Minibinder designs against a SnoaL-like domain-containing protein

The binder covered a surface of largely hydrophobic loops, flanked by an acidic helix and a helix near the C terminus, on a SnoaL-like domain-containing protein from Pseudomonadota.

Target sequence: MTTKQAIVEALAQAWITKDASVFRKYMHADMHMEGPMIAFESLDDFLDSIKGCPFESLCQNSDIIVQGDKVVHVFDWVVTAPFQATIPFVEVMVFEGDKVKTSRSFFDTAIFPADFIEQMKQQAA

Starting design, an 88-residue helical minibinder: MEEEREEKLRVILREFIEIMAPILKQIAESGDEEALRKFLAWMIFILKKMYGRYRDSEIAEKIDELANGGVDNKRVDEVLIEILERLQ

Backbone model:
Amino acid sequence: MTTKQAIVEALAQAWITKDASVFRKYMHADMHMEGPMIAFESLDDFLDSIKGCPFESLCQNSDIIVQGDKVVHVFDWVVTAPFQATIPFVEVMVFEGDKVKTSRSFFDTAIFPADFIEQMKQQAA
Amino acid sequence: MEEEREEKLRVILREFIEIMAPILKQIAESGDEEALRKFLAWMIFILKKMYGRYRDSEIAEKIDELANGGVDNKRVDEVLIEILERLQ
């Protein structure tokens, strides 16, 4: 029997390795995932997105809190390509049985440039 | 409930483009054409997946224009701006 903490540790590693088999093992096919800039309503959509994902990253300073069916994972998302950043990251997962049914993530998007429209309008002028 | 979900998706779509487009521009300026192609292809894929739940035909046409290839970087920027303006 695999604990929810062990499952979340495996999922975090699968994000780094982009290993779809781990996600299929521990996430429901009809899972819902939502974050500040990306949302998915199915596991297949999520897996397709990570297959082509251009980011290389690490998960560091992991802290996992389990209470019932809910797991909170606090970590540093350390992006190493195509740019370099360390982003404090929180993921809240709700399990149904031994599989994740929902995931919500939270991080500060202000680290990224967020004025694309204004920049493009200035260039076009 | 449905209106609230659509509003949330609209905000997420806007954030995705506003965050990722400057990164795409940095990659374009680096001269790494393979990285540019991969990053743009990934952005288009994500837009298609998130857009499918939002369902706006004019945005769909613009995403298809990006996906069909043959557009230069200037046209890519214009299309992304047009999508952002419609999401307002």
């Amino acid at each position: 029997m695999t604990t929810k903490q062990a499952i979340v540790e495996a999922l975090a590693q699968a994000w780094i390795t982009k290993d779809a088999s781990v996600f299929r093992k521990y996430m429901h096919a009809d899972m819902h995932m939502e974050g500040p800039m990306i949302a998915f309503e199915s596991l297949d959509d999520f897996l397709d997105s990570i297959k082509g994902c251009p980011f290389e990253s690490l998960c560091q300073n992991s802290d996992i809190i389990v209470q019932g069916d809910k797991v909170v994972h606090v970590f540093d998302w350390v992006v190493t390509a195509p740019f370099q950043a360390t982003i404090p990251f929180v993921e809240v997962m709700v399990f149904e049985g031994d599989k994740v049914k929902t995931s919500r993530s939270f991080f500060d998007t202000a680290i990224f440039p967020a004025d694309f429209i204004e920049q493009m309008k200035q260039q076009a002028a | 409930m449905e209106e609230e979900r659509e509003e949330k998706l609209r905000v997420i779509l806007r954030e995705f483009i506003e965050i990722m487009a400057p990164i795409l521009k940095q990659i374009a300026e680096s001269g790494d054409e393979e990285a540019l192609r991969k990053f743009l292809a990934w952005m288009i894929f994500i837009l298609k997946k998130m857009y499918g739940r939002y369902r706006d035909s004019e945005i769909a046409e613009k995403i298809d224009e990006l996906a069909n290839g043959g557009v230069d970087n200037k046209r890519v920027d214009e299309v992304l701006i047009e999508i952002l303006e419609r999401l307002q």

Binder helix 1 ran across target E34, M37 and F112, helix 2 covered the target from D45 to F55, and helix 4 met target F116 and M120. All structures and binding outcomes here were predicted from modeled interfaces, not measured. Each design was made from, and compared with, the incumbent, the best design up to that point.

Design 1, I12L/G52K/R53I, was expected to bind about as well as the starting design, which remained the incumbent. Binder I12 had touched target E34, M37 and I38, whereas leucine reached only M37. In a binder loop, R53I removed a salt bridge to target E41 and G52K added one to target D45, so gains and losses may have balanced.

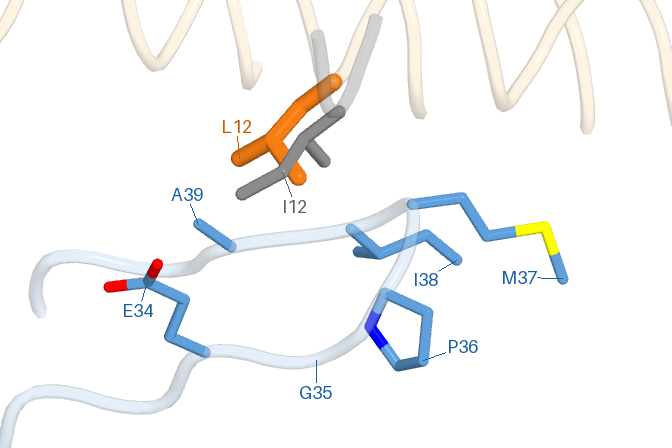
I12L beside target E34 to A39, with the old side chain gray, the new one orange and target residues blue. These views use one predicted model apiece and draw its polar contacts as dashes; the text follows the consensus of the predictions, so the two can differ.

Design 2 carried E15Q/L80D/L84I and was expected to be a much weaker binder. In the incumbent, E15 lay against target M37, while L80 and L84 shared target F116. The variant could not be placed reliably. A charged aspartate facing that aromatic ring was a plausible cause, though it was not tested alone.

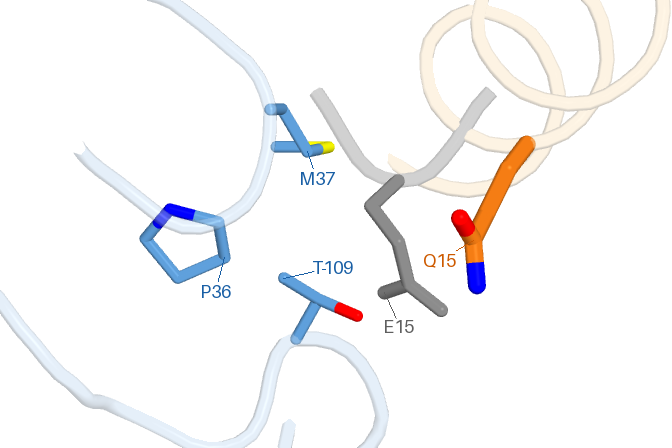
E15Q with target P36, M37 and T109.

Design 3, K8T/L9I/F45S, left expected binding essentially unchanged and was not kept. K8T gave up a salt bridge to target E34, but binder R5 formed one instead, perhaps compensating. Binder position 9 still only grazed target A39. F45S removed contacts with target D48 and S49, suggesting that the ring contributed little on this polar patch.

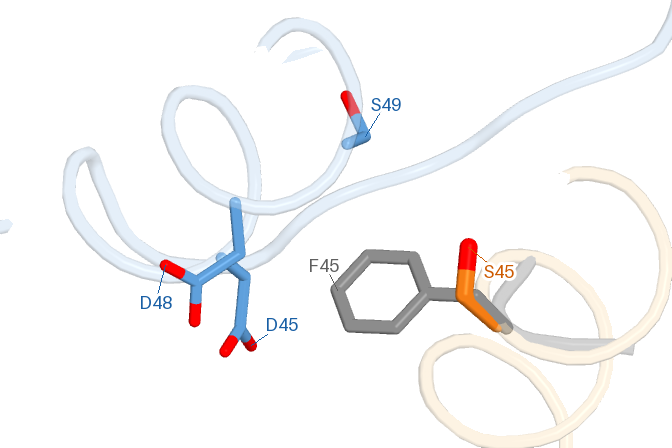
F45S with target D45, D48 and S49.

With F39E/K49P/I81K, design 4 was expected to be a far weaker binder, and it gave no trustworthy pose. Binder F39 had rested on target P54, F55 and P82, and binder I81 on target F116 and M120, so both changes brought charge to nonpolar surfaces. K49P removed the side chain that paired with target D45 and D48, and proline may also have distorted helix 2.

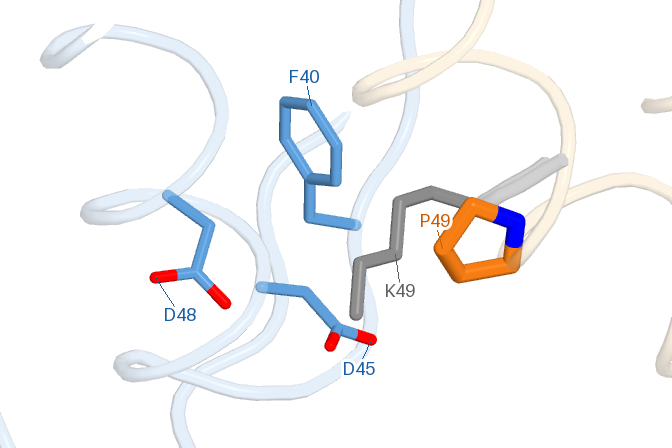
K49P laid onto the incumbent's pose, near target F40, D45 and D48.

Design 5, I19V/I46T/R53I, was expected to be a stronger binder and became the incumbent. The smaller V19 of helix 1 retained target M37, T109 and F112. In helix 2, I46T traded contact with target F40 for a hydrogen bond to target S49, a sensible pairing of two small polar residues. R53I again removed the salt bridge to target E41. The hydrogen bond may have helped, but the three changes were carried forward together and none was isolated.

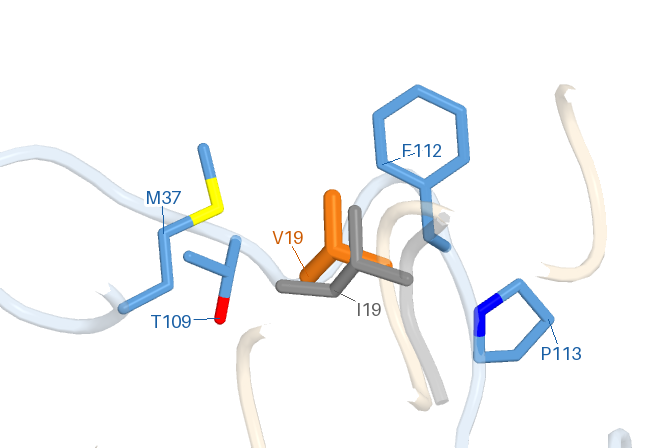
I19V with target M37, T109, F112 and P113.

Design 6 introduced K8Y/I12F/E78W and was expected to be a much weaker binder than the new incumbent. No dependable complex emerged. Binder K8 had paired with target E34, binder I12 had fitted against target E34, M37, I38 and A39, and binder E78 had no lasting partner. Two aromatic rings on neighboring turns of helix 1 may have crowded that stretch of the target.

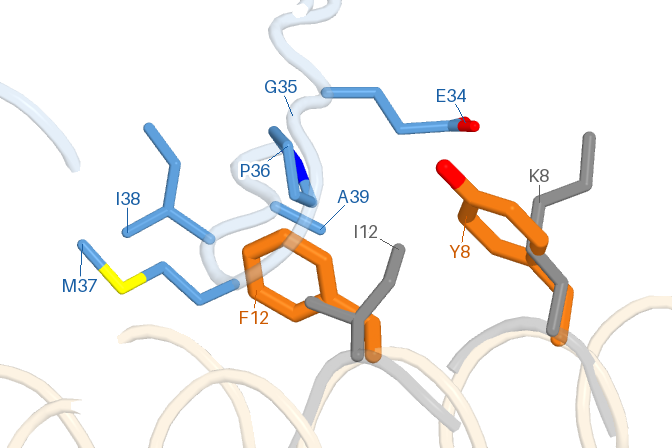
I12F and K8Y laid onto the incumbent's pose, beside target E34 to A39.

F16I/P22G/I81L made design 7, which was expected to be a far weaker binder. In the incumbent, F16, P22 and I81 had touched target M37, F116 and M120, respectively. The variant's placement was too uncertain to read contacts from. Losing the ring beside methionine, or the proline surface against phenylalanine, could each have cost hydrophobic packing.

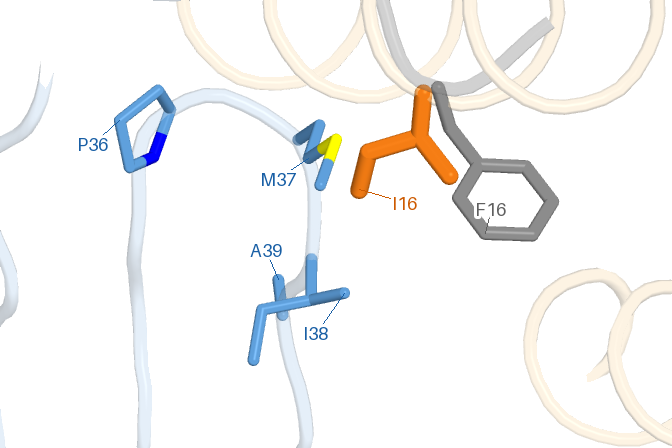
F16I laid onto the incumbent's pose, with target P36 to A39.

Design 8, I23V/M50W/Y51K, was expected to be a weaker binder. Binder I23 had reached target F55, F83 and F112, but the shorter valine kept only F83. Despite its size, tryptophan at binder position 50 met only target I38, where methionine had also reached A39 and F40. Binder position 51 stayed off the interface. Thinner coverage of the target's phenylalanines was a likely explanation.

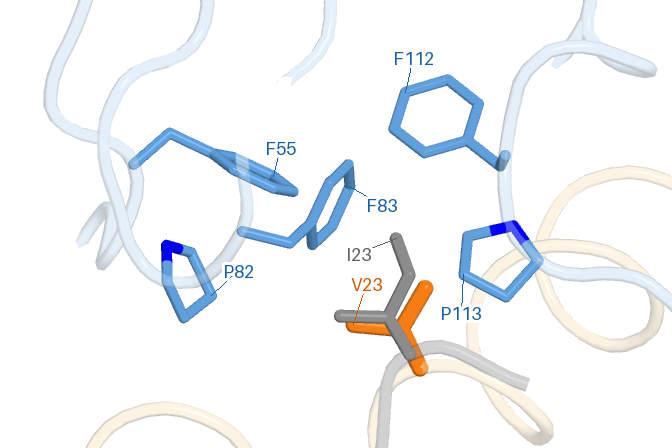
I23V among target F55, P82, F83 and F112.

For design 9, I12T/T46I/G52R, the expectation was a weaker binder. Threonine at binder position 12 held target M37 and I38 but lost E34 and A39. Restoring binder I46 regained target F40 at the expense of the hydrogen bond to target S49. A new salt bridge from binder R52 to target D45 apparently did not make up for these losses.

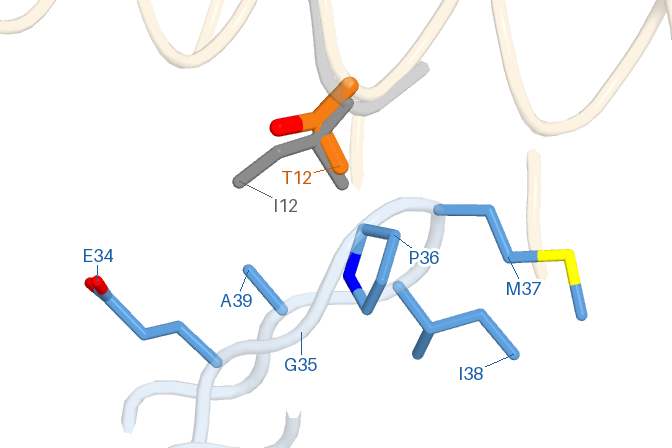
I12T alongside target E34 to A39.

Design 10 combined L9A/F45V/N68A and was expected to be a much stronger binder, so all three changes passed into the incumbent. L9A removed a marginal contact with target A39. In helix 2, F45V kept target D48 and released S49, while binder position 68, in helix 3, had no stable target contact before or after. The contacts did not explain so large a gain. Alanine's preference for helices, or reduced bulk, might have contributed.

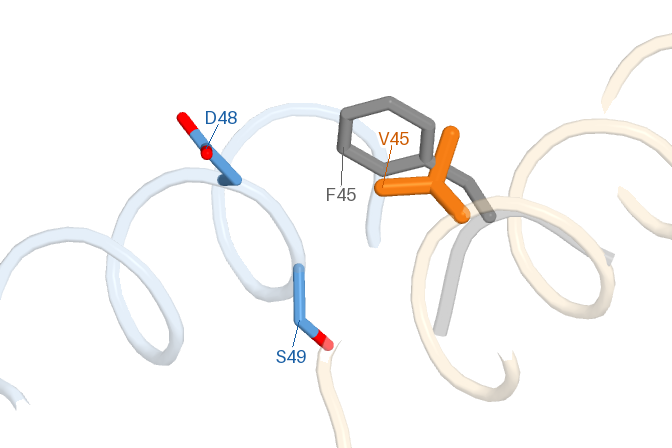
F45V with target D48 and S49.

Against this incumbent, design 11, K49I/M50L/I81E, was expected to be a weaker binder. Isoleucine at binder position 49 still touched target F40 and D45 but could not keep lysine's salt bridge to D48. M50L retained target I38 while exchanging F40 for A39, and I81E lost target M120. Both the missing charge pair and the lost nonpolar contacts could have mattered.

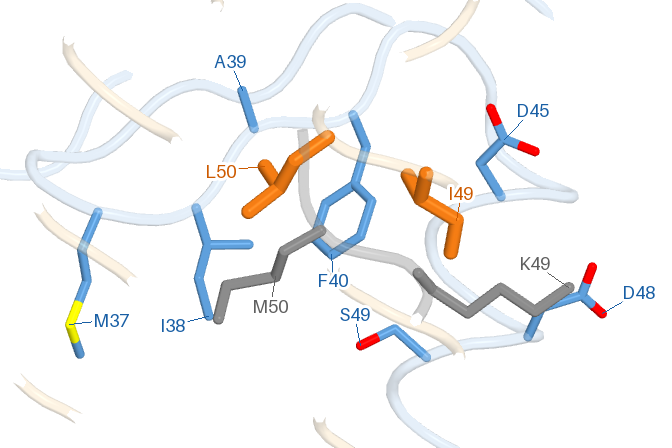
K49I and M50L with target I38, A39, F40, D45 and D48.

Design 12, E29F/R55E/D77N, was expected to be neither a stronger nor a weaker binder, and the incumbent stood. Binder E29 had only brushed target Q123, and phenylalanine found no lasting partner. Binder position 55 stayed clear of the target. Asparagine at binder position 77 lay against target M120 as aspartate had, suggesting that this contact did not need a charge.

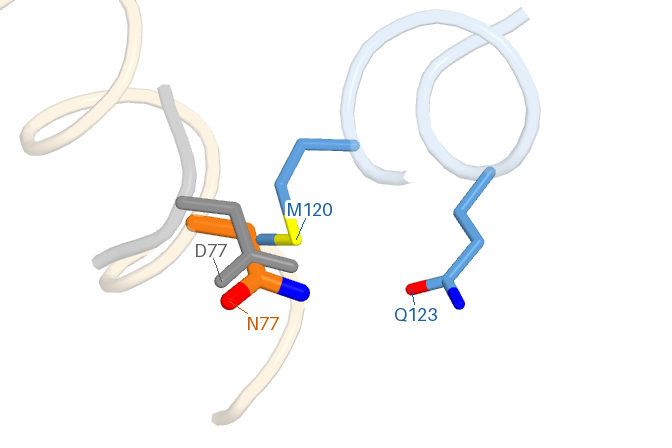
D77N near target M120 and Q123.

Design 13 carried I12L/V45F/Y51S and was expected to be a far weaker binder. Binder I12 had spanned target E34 and P36 to A39, while leucine touched only M37. The restored binder F45 reached target S49 again, and binder W42 and T46 both lost their hydrogen bonds to that serine. Binder position 51 still had no steady partner. Since I12L had been tolerated in design 1, the disruption around the serine seemed the likelier cause.

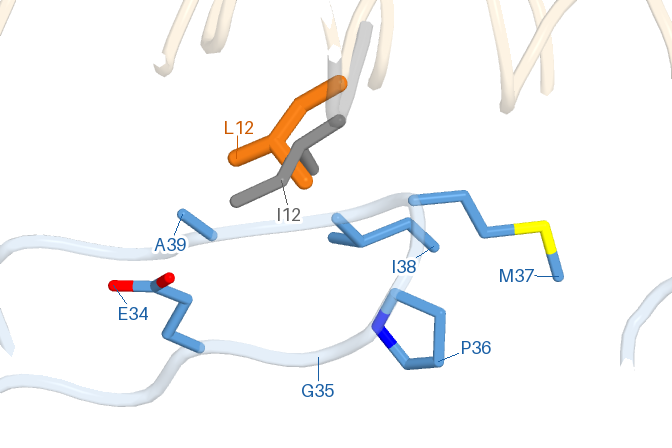
I12L with target E34 to A39.

A much weaker binder was expected from design 14, I12M/T46N/L84Y. Methionine at binder position 12 lost target P36 and I38. Binder N46 kept the hydrogen bond to target S49 but not threonine's close packing, and L84Y held target I117 while losing F116. Binder V19 also came away from target F112. Several small losses of fit may have added up.

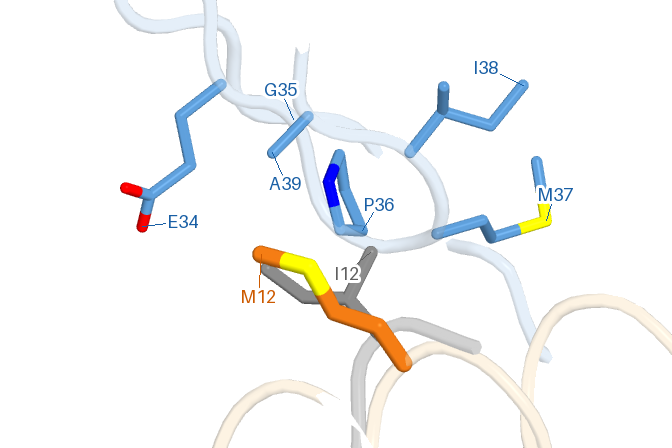
I12M beside target E34 to A39.

Design 15, I12L/A21G/K49I, was expected to be a weaker binder. Leucine at binder position 12 kept only target M37 and A39, and A21G removed the methyl group that had rested on target F116. Binder I49 retained lysine's neighbors and added target S49, yet lacked the salt bridge to target D48. A nonpolar side chain probably suited this acidic patch less well.

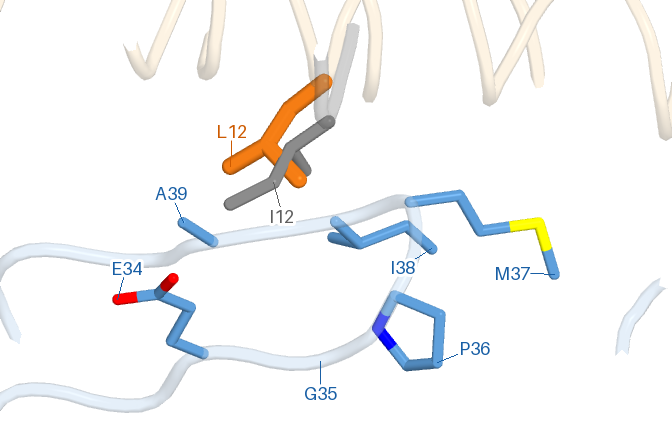
I12L next to target E34 to A39.

With F16Y/K49I/L84F, design 16 was expected to be a weaker binder too. Binder Y16 stayed on target M37, K49I again removed the salt bridge to target D48, and L84F kept target I117 but lost F116. New contacts from binder I17 and E18 to target I117, including a hydrogen bond to its backbone, apparently did not compensate.

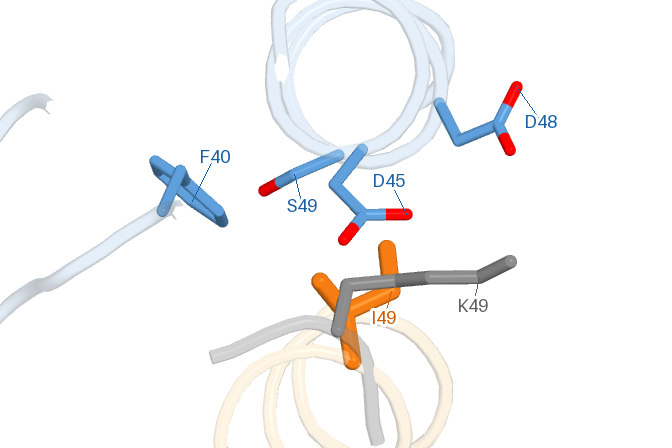
K49I with target F40, D45, D48 and S49.

Design 17, E15K/A21F/L84M, was expected to bind on a par with the incumbent and was not carried forward. E15K lost a hydrogen bond to target T109 but stayed against it and M37, adding P36. A21F extended from target F116 to M120, whereas L84M only skimmed target F116 and I117. Extra packing from helix 1 may have offset the loss from helix 4.

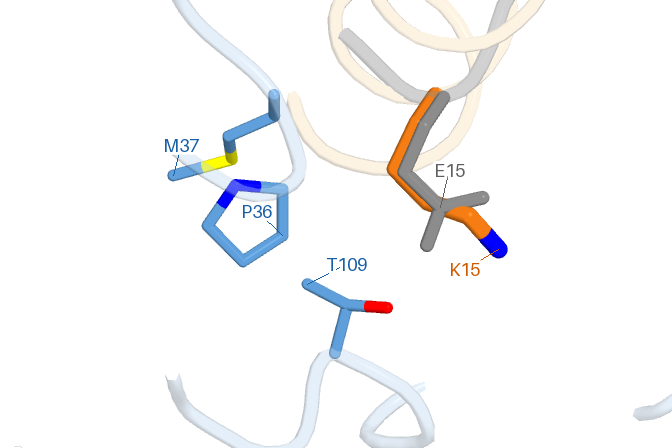
E15K with target P36, M37 and T109.

Design 18, E15I/F39N/L80M, was expected to be a much weaker binder, and its pose shifted. Binder I15 still touched target T109 but lost the hydrogen bond and target M37. The small, polar N39 of helix 2 kept target P54 without F55 or P82, and L80M lost target F116. Binder M20 also left target M37 and F55, suggesting that the hydrophobic center had loosened.

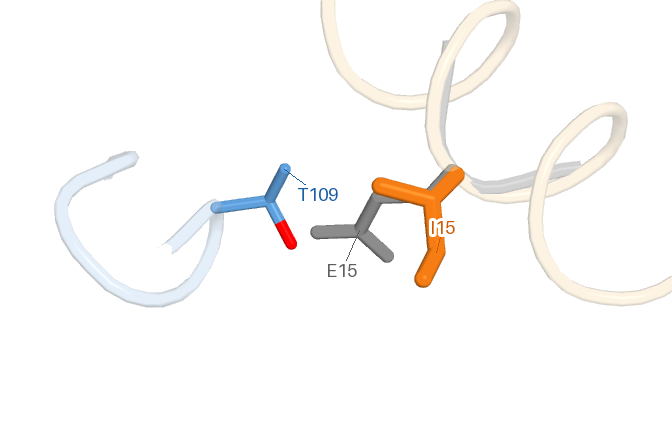
E15I beside target T109, with the incumbent laid onto the new pose.

The best design overall was design 10, which differed from the start by L9A/I19V/F45V/I46T/R53I/N68A and was expected to be a much stronger binder than the starting design.

Final sequence: MEEEREEKARVILREFIEVMAPILKQIAESGDEEALRKFLAWMIVTLKKMYGIYRDSEIAEKIDELAAGGVDNKRVDEVLIEILERLQ

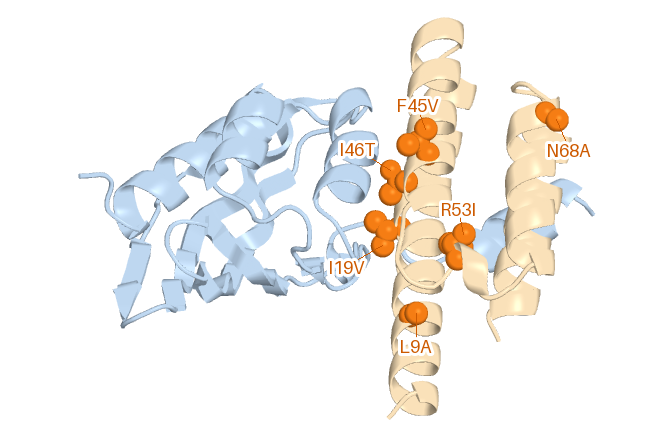
The final complex, with the target pale blue, the binder pale orange and side chains that differ from the start as orange spheres.

Because changes always came in groups, preferences at single positions remained inferences. The predictions favored a closely fitted hydrophobic center. In binder helix 1, that meant isoleucine at 12 along target P36 to A39, and nonpolar F16, V19, M20 and I23 over target M37, F55, F83 and F112. In helix 2, it meant aromatic F39 and W42 on target P54 and F55, although binder M20 and W42 were never varied. Binder P22 and the aliphatic L80, I81 and L84 covered target F116, I117 and M120.

At the target's polar helix, the predictions favored a compact valine at binder position 45, threonine at 46 to hydrogen bond with target S49, and lysine at 49 to pair with target D48. The salt bridges from binder K8 and R53 appeared replaceable or dispensable, and binder positions 29, 55 and 77 tolerated the changes tried. The predictions argued against charged or polar side chains at binder positions 39, 80 and 81, aromatic bulk at 12, 50 or 84, glycine at 21 or 22, and giving up the positive charge at 49.